# Mutations in a minibinder designed against the FAS1 domain of βig-h3

A loop isoleucine, directly after an aspartate and a glutamate, places a hydrophobic side chain beside negative charge on the FAS1 domain of bovine transforming growth factor-beta-induced protein ig-h3 (βig-h3). This site is the target of a 90-residue helical minibinder. All structures and effects on binding described here are computed predictions, not laboratory measurements.

Target sequence: MGTVMDVLKGDNRFSMLVAAIQSAGLTETLNREGVYTVFAPTNEAFQALPRGELNKLMGNAKELANILKYHVGDEILVSGGIGALVRLKSLQGDKLEVSSKNNVVSVNKEPVAEVDIMATNGVVHAISSVL

Starting binder: DEEEKAKRFVFLLKNIAERAKKYIEKNELKIFKGLLGEIPKYYKKIAENKELKKEFLEVIEELLEKYRDKMSEEKREYLEKIYEEVKKLQ

The two are predicted to dock like this:
């Protein structure tokens, strides 16, 4: 116990993300032996989406899977390893821009709400926006 | 809670150490260094758990044995200091 998936399931802030990961068929991917960085939108992040956009996102499992894969990097990136800018390749294929300035970590220029939630196969960073 | 967080950290460090050839060769030591810099947060919980302490010390030994020549002197000295400090803690 203790994978990124277990960390997400054990934290009430991520219940919508967990449901989305399960609906998109990505649970096995995040439980595999390997190393991951997960930028995890909180429930508030999902609820901040316009209602039509949220419904569209949740209604298409293939598109949802691609969007969720963009939130997952295939390398470990803890806050202490971020210089001015790191470009992290996502499982979706596009890159995330991760920066640290004055001890504030941002992904795609949005501040990360909580950094360095450690798991046995990765690290979770809580974010307030869906990317 | 705090003990579980320390267990996850040591296991993650072990996982990364086993993959360290990839990270060292790709000049991704920043990522690895950032992780090593988190060790002081977990010192007490690592030292209080005899099994976790053993696993942690073995990870540091592996890093020093396999990658000594590929680390900066500062990183080697840091790891050696960490090893001795944790080994002495009860």
């Amino acid at each position: 116990m203790g994978t990124v998936m277990d960390v997400l399931k054990g934290d009430n802030r991520f219940s919508m993300l967990v449901a989305a990961i399960q609906s998109a068929g990505l649970t096995e991917t995040l439980n595999r032996e390997g190393v991951y960085t997960v930028f995890a939108p909180t429930n508030e992040a999902f609820q901040a989406l316009p209602r039509g956009e949220l419904n569209k996102l949740m209604g298409n499992a293939k598109e949802l899977a691609n969007i969720l894969k963009y939130h997952v990097g295939d390398e470990i990136l803890v806050s202490g390893g971020i210089g001015a800018l790191v470009r992290l390749k996502s499982l979706q294929g596009d890159k995330l821009e991760v920066s640290s300035k004055n001890n504030v970590v941002s992904v795609n220029k949005e501040p990360v709400a909580e950094v360095d939630i450690m798991a046995t196969n990765g690290v979770v960073h809580a974010i307030s926006s869906v990317l | 809670d705090e003990e579980e967080k320390a267990k996850r950290f040591v296991f993650l460090l072990k996982n990364i150490a086993e993959r360290a050839k990839k990270y060292i060769e790709k000049n991704e030591l920043k990522i690895f260094k950032g992780l090593l810099g988190e060790i002081p947060k977990y010192y007490k919980k690592i030292a209080e758990n005899k099994e976790l302490k053993k696993e942690f010390l073995e990870v540091i030994e592996e890093l020093l044995e396999k990658y000594r020549d590929k680390m900066s002197e500062e990183k080697r000295e840091y790891l050696e200091k960490i090893y001795e400090e944790v080994k002495k803690l009860q």

Initially, binder helix 1 lies against target Val35, Ile76 and Met118 through Gly122, while helix 2 also touches target Ile76. Each mutant is made from, and compared with, the best design so far.

## Arginine 8 to tyrosine and lysine 30 to tyrosine

Introducing these mutations greatly lowers predicted affinity, and neither is kept. Binder Arg8 originally rests on target Met118 and Ala119, whereas binder Lys30 has no steady contact. The mutant cannot be placed reliably. Losing Arg8 is the likelier cause, although the mutations are not separated.

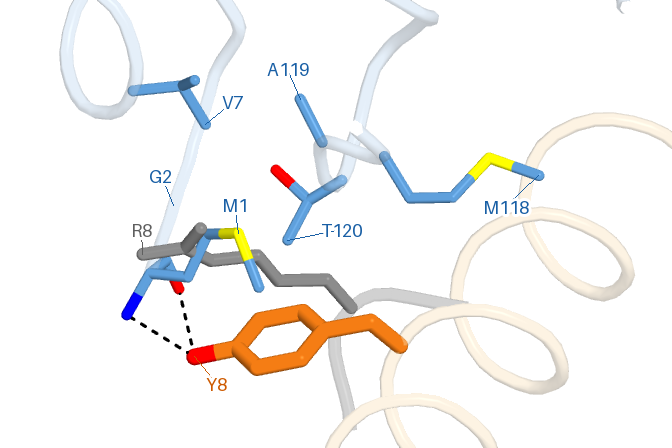
Arginine 8 to tyrosine near target Met118, Ala119 and Thr120, with the old side chain gray, the new one orange and target residues blue. These views use one predicted model apiece and draw its polar contacts as dashes; the description keeps to bonds found in a majority of the models.

## Glutamate 38 to leucine

The sequence containing this mutation is predicted to bind about as tightly, so the starting design stays. In helix 2, leucine removes a negative charge near target Asp116 and touches target Val78 and Met118. Binder Arg19 also gains a salt bridge to target Glu33. These seemingly favorable changes bring no clear benefit.

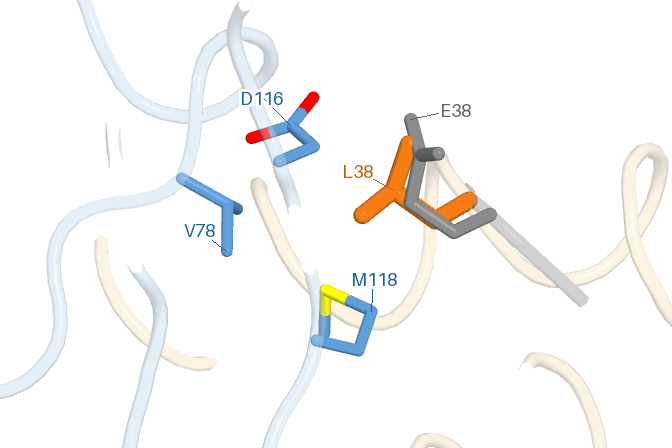
Glutamate 38 to leucine near target Val78, Asp116 and Met118.

## Isoleucine 31 to tryptophan

Modelling this mutation suggests better binding, and it is carried forward. In helix 2, isoleucine touches target Ile76, while tryptophan has no steady partner in this model. Binder Phe11 gains contact with target Met1 and binder Arg19 pairs with target Glu33, but binder Ile16 leaves target Val35. The tryptophan's own contacts do not explain the gain.

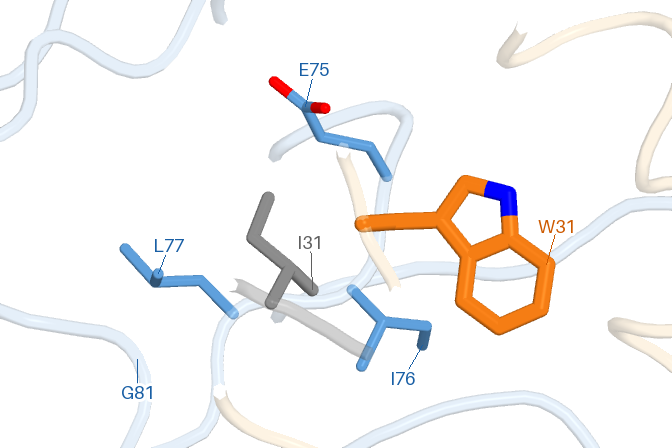
Isoleucine 31 to tryptophan near target Glu75, Ile76 and Leu77.

## Glutamate 62 to lysine and lysine 75 to leucine

If the binder undergoes these mutations, its complex is expected to form more readily, and both are kept. The positions, in helices 3 and 4, lack steady target contacts before and after, suggesting an indirect effect. Binder Ile16 regains target Val35 and binder Lys22 forms a salt bridge with target Glu75, although binder Glu18 now approaches the similarly charged target Glu33.

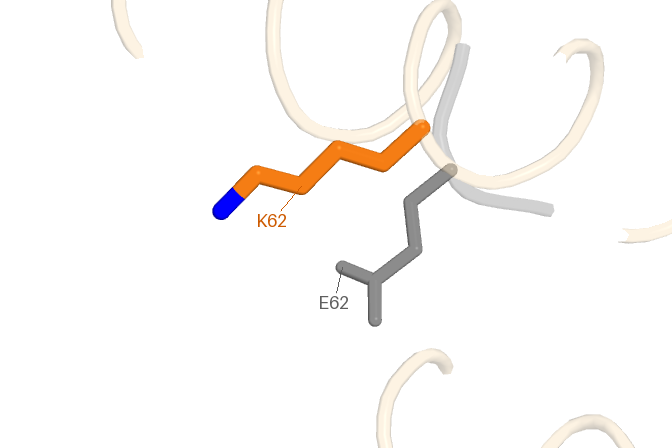
Glutamate 62 to lysine, with no target residue close enough to draw.

## Phenylalanine 11 to tyrosine

Introducing this mutation leaves predicted affinity about the same, and it is not adopted. Either ring on helix 1 lies against target Met1 and Thr120, and the added hydroxyl makes no new contact.

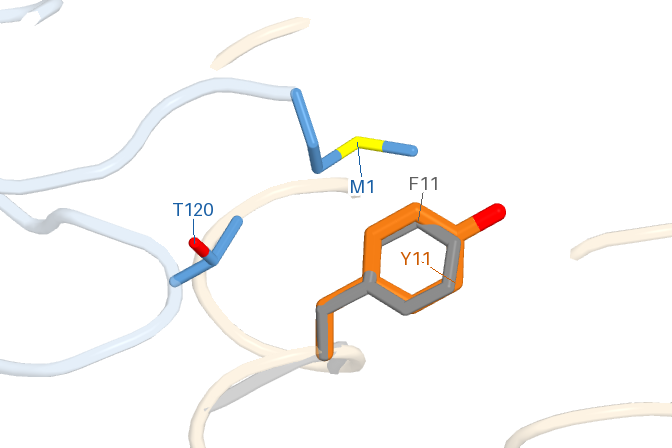
Phenylalanine 11 to tyrosine near target Met1 and Thr120.

## Asparagine 15 to glutamine and glycine 34 to glutamine

The sequence containing both glutamines is predicted to bind far more loosely and is set aside. Beforehand, binder Asn15 hydrogen-bonds to the backbone of target Thr120, and binder Gly34 grazes target Val78, Gly80 and Gly81. The mutant has no dependable bound arrangement. A longer amide may misplace the hydrogen bond, or a side chain replacing glycine may crowd the target.

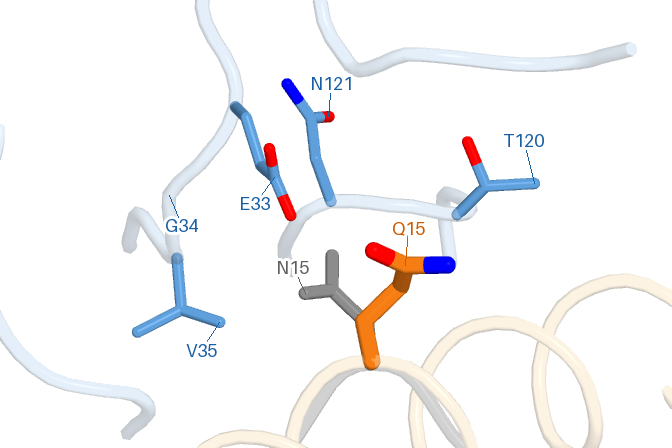
Asparagine 15 to glutamine, overlaid on the earlier design's pose, near target Val35, Thr120 and Asn121.

## Glutamate 4 to alanine and leucine 12 to lysine

Modelling this pair suggests much poorer binding, and neither is retained. Binder Glu4 only brushes target Met1, but binder Leu12 nestles against target Ile76, Thr120, Asn121 and Gly122. The mutant's position on the target is uncertain. Placing a charge in the leucine's packed environment is the more plausible cause.

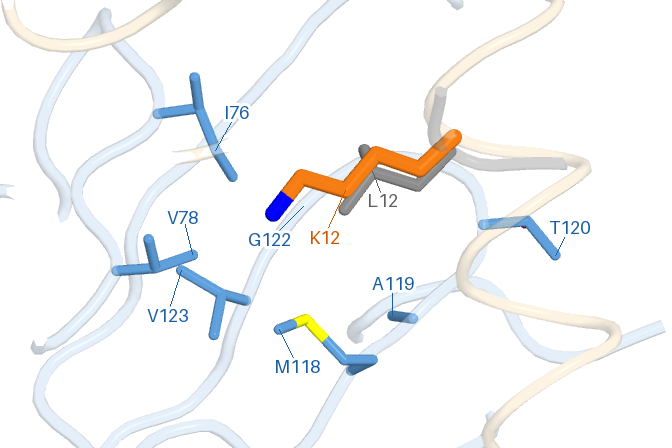
Leucine 12 to lysine, overlaid on the earlier design's pose, near target Ile76, Thr120 and Gly122.

## Phenylalanine 11 to tyrosine and isoleucine 16 to valine

With these mutations, the complex is expected to form more readily, and both are carried forward. Binder Tyr11 still touches target Met1 and Thr120, and binder Val16 still touches target Val35 and Ile76. Binder Glu18 no longer lies near target Glu33. Since tyrosine alone is neutral in the same design, valine probably matters, alone or with it, perhaps by letting helix 1 settle more comfortably.

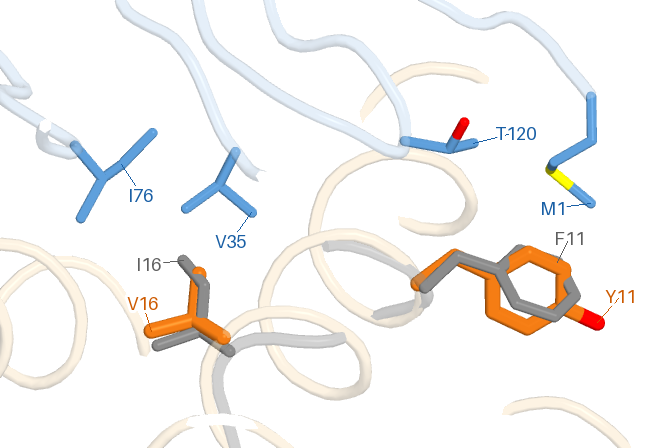
Isoleucine 16 to valine and phenylalanine 11 to tyrosine near target Met1, Val35, Ile76 and Thr120.

## Phenylalanine 9 to tyrosine and leucine 12 to phenylalanine

Introducing this pair sharply lowers predicted affinity, and both are dropped. Beforehand, binder Phe9 meets target Met118, and binder Leu12 sits between target Ile76 and the Thr120 loop. No reliable complex emerges afterward. A ring at position 12 may be too bulky, though the new hydroxyl could contribute.

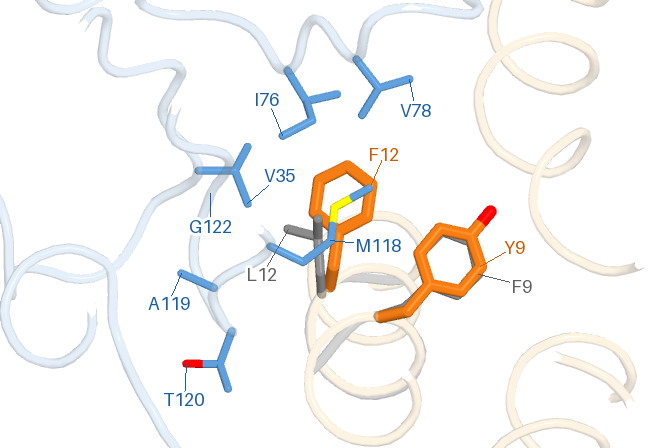
Leucine 12 to phenylalanine and phenylalanine 9 to tyrosine, overlaid on the earlier design's pose, near target Ile76, Met118 and Thr120.

## Leucine 12 to tyrosine and glutamate 38 to leucine

This sequence is predicted to bind much more loosely and is not kept. Binder Tyr12 gains target Val35 and Met118 but loses Ile76, while binder Leu38 retains target Val78. Binder Trp31 loses the contacts it has by now with target Glu75 and Leu88. Because Leu38 is neutral in the starting design, suspicion falls on the tyrosine, whose bulk may shift the binder.

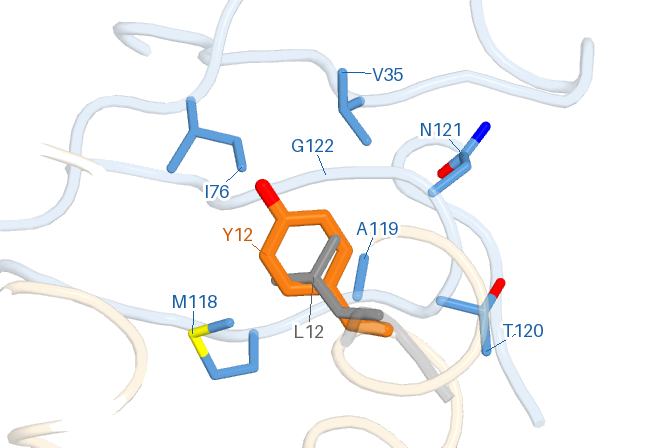
Leucine 12 to tyrosine near target Val35, Ile76, Met118 and Thr120.

## Glutamate 18 to lysine

Modelling this charge reversal suggests better binding, making it the best design so far. The glutamate in helix 1 has no steady partner, whereas lysine forms a salt bridge with target Glu33. Binder Arg19 trades target Gly34 for Val35, hydrogen-bonds to the target Asp74 backbone and pairs with target Glu75. Positive charge appears to suit these acidic loops.

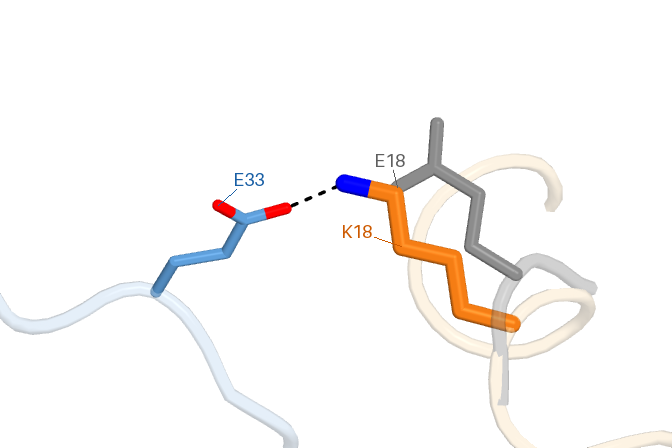
Glutamate 18 to lysine near target Glu33.

## Tryptophan 31 to isoleucine and glutamate 38 to leucine

With these mutations, the complex is expected to form far less readily, and neither is adopted. Binder Trp31 now spans target Glu75, Ile76, Leu77, Val86 and Leu88, of which isoleucine reaches only Ile76. Binder Leu38 keeps target Val78, but binder Val16 loses its packing and Arg19 its hydrogen bond. Removing the broad ring is the likelier cause, given the earlier neutrality of Leu38.

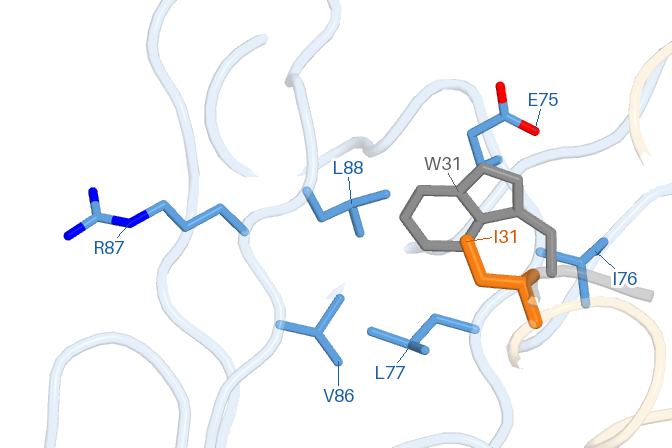
Tryptophan 31 to isoleucine near target Glu75, Ile76, Leu77, Val86 and Leu88.

## Aspartate 1 to serine

Introducing serine leaves predicted affinity essentially unchanged, so aspartate stays. Neither residue at the binder's amino terminus makes steady contact with the target.

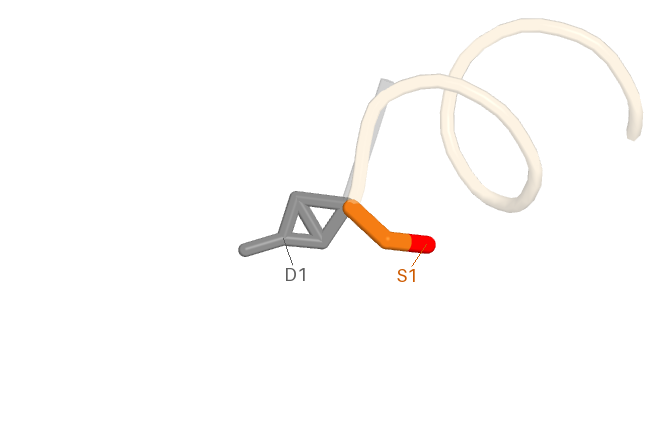
Aspartate 1 to serine, with no target residue close enough to draw.

## Glutamate 28 to aspartate and glutamate 38 to aspartate

The sequence containing both aspartates is predicted to bind far more loosely and is discarded. Shortening these helix 2 residues withdraws their charges from target Glu75 and Asp116, but sacrifices contact with target Val78. Binder Arg19 and Lys22 lose their salt bridges to target Glu75, and Arg19 also releases the target Asp74 backbone. These losses may outweigh any relief from repulsion.

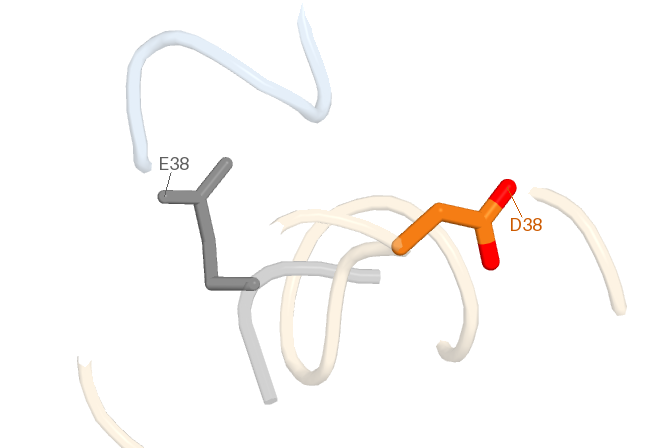
Glutamate 38 to aspartate, with the old binder overlaid on the new pose and no target residue close enough to draw.

## Phenylalanine 9 to isoleucine and leucine 12 to phenylalanine

Modelling this pair suggests much poorer binding, and neither is kept. Binder position 9 loses its glancing contact with target Met118. Binder Phe12 adds target Val35 and Met118 to the leucine's partners, yet binder Arg19 loses target Asp74 and Glu75. The ring may displace helix 1, although its effect is not isolated.

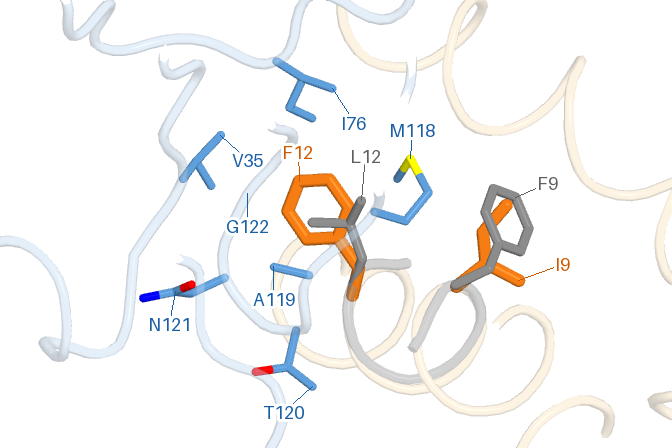
Leucine 12 to phenylalanine and phenylalanine 9 to isoleucine near target Val35, Ile76, Met118 and Thr120.

## Tryptophan 31 to histidine

If the binder undergoes this mutation, its complex is expected to form less readily, so tryptophan stays. Histidine hydrogen-bonds to target Glu75 and retains target Leu77, but loses Ile76, Val86 and Leu88. The salt bridges from binder Arg19 and Lys22 to target Glu75 also disappear. A smaller, more polar ring apparently cannot replace the tryptophan's broad packing.

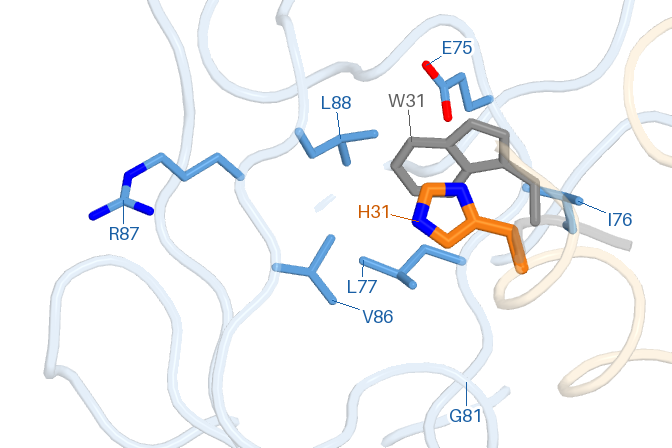
Tryptophan 31 to histidine near target Glu75, Ile76, Leu77, Val86 and Leu88.

## The resulting design and the target's preferences

The best design overall carries Tyr11, Val16, Lys18, Trp31, Lys62 and Leu75. It is predicted to bind far better than the start, with a confidently modelled interface.

Final binder: DEEEKAKRFVYLLKNVAKRAKKYIEKNELKWFKGLLGEIPKYYKKIAENKELKKEFLEVIEKLLEKYRDKMSEELREYLEKIYEEVKKLQ

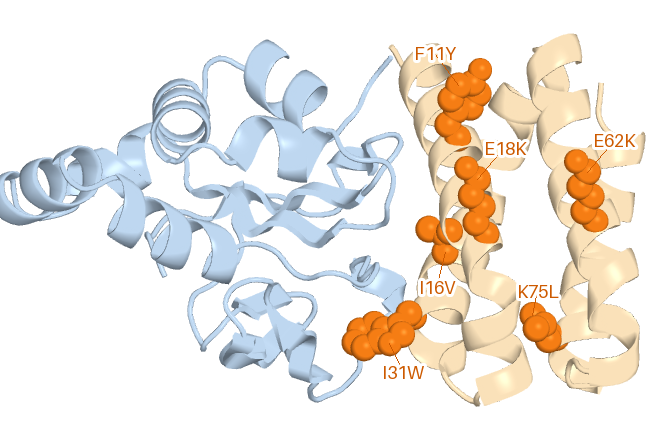
The final complex, with the target pale blue, the binder pale orange and side chains that differ from the start as orange spheres.

The predictions favor compact aliphatic residues on binder helix 1: Leu12 between target Ile76 and the Thr120 loop, and Val16 against target Val35 and Ile76. Binder Arg8, either Phe11 or Tyr11, and the hydrogen-bonding Asn15 gather around target Thr120. Farther along, positive charge is favored, with binder Lys18 facing target Glu33, and binder Arg19 and Lys22 facing target Glu75, which also hydrogen-bonds to binder Tyr23. On helix 2, the broad ring of Trp31 is preferred over the patch around target Leu77, Val86 and Leu88.

The predictions disfavor the smaller residues tried at binder position 31. With evidence only from paired mutations, they also argue against lysine or an aromatic ring at position 12, replacing binder Arg8, Asn15 or Gly34, and shortening binder Glu28 and Glu38 together.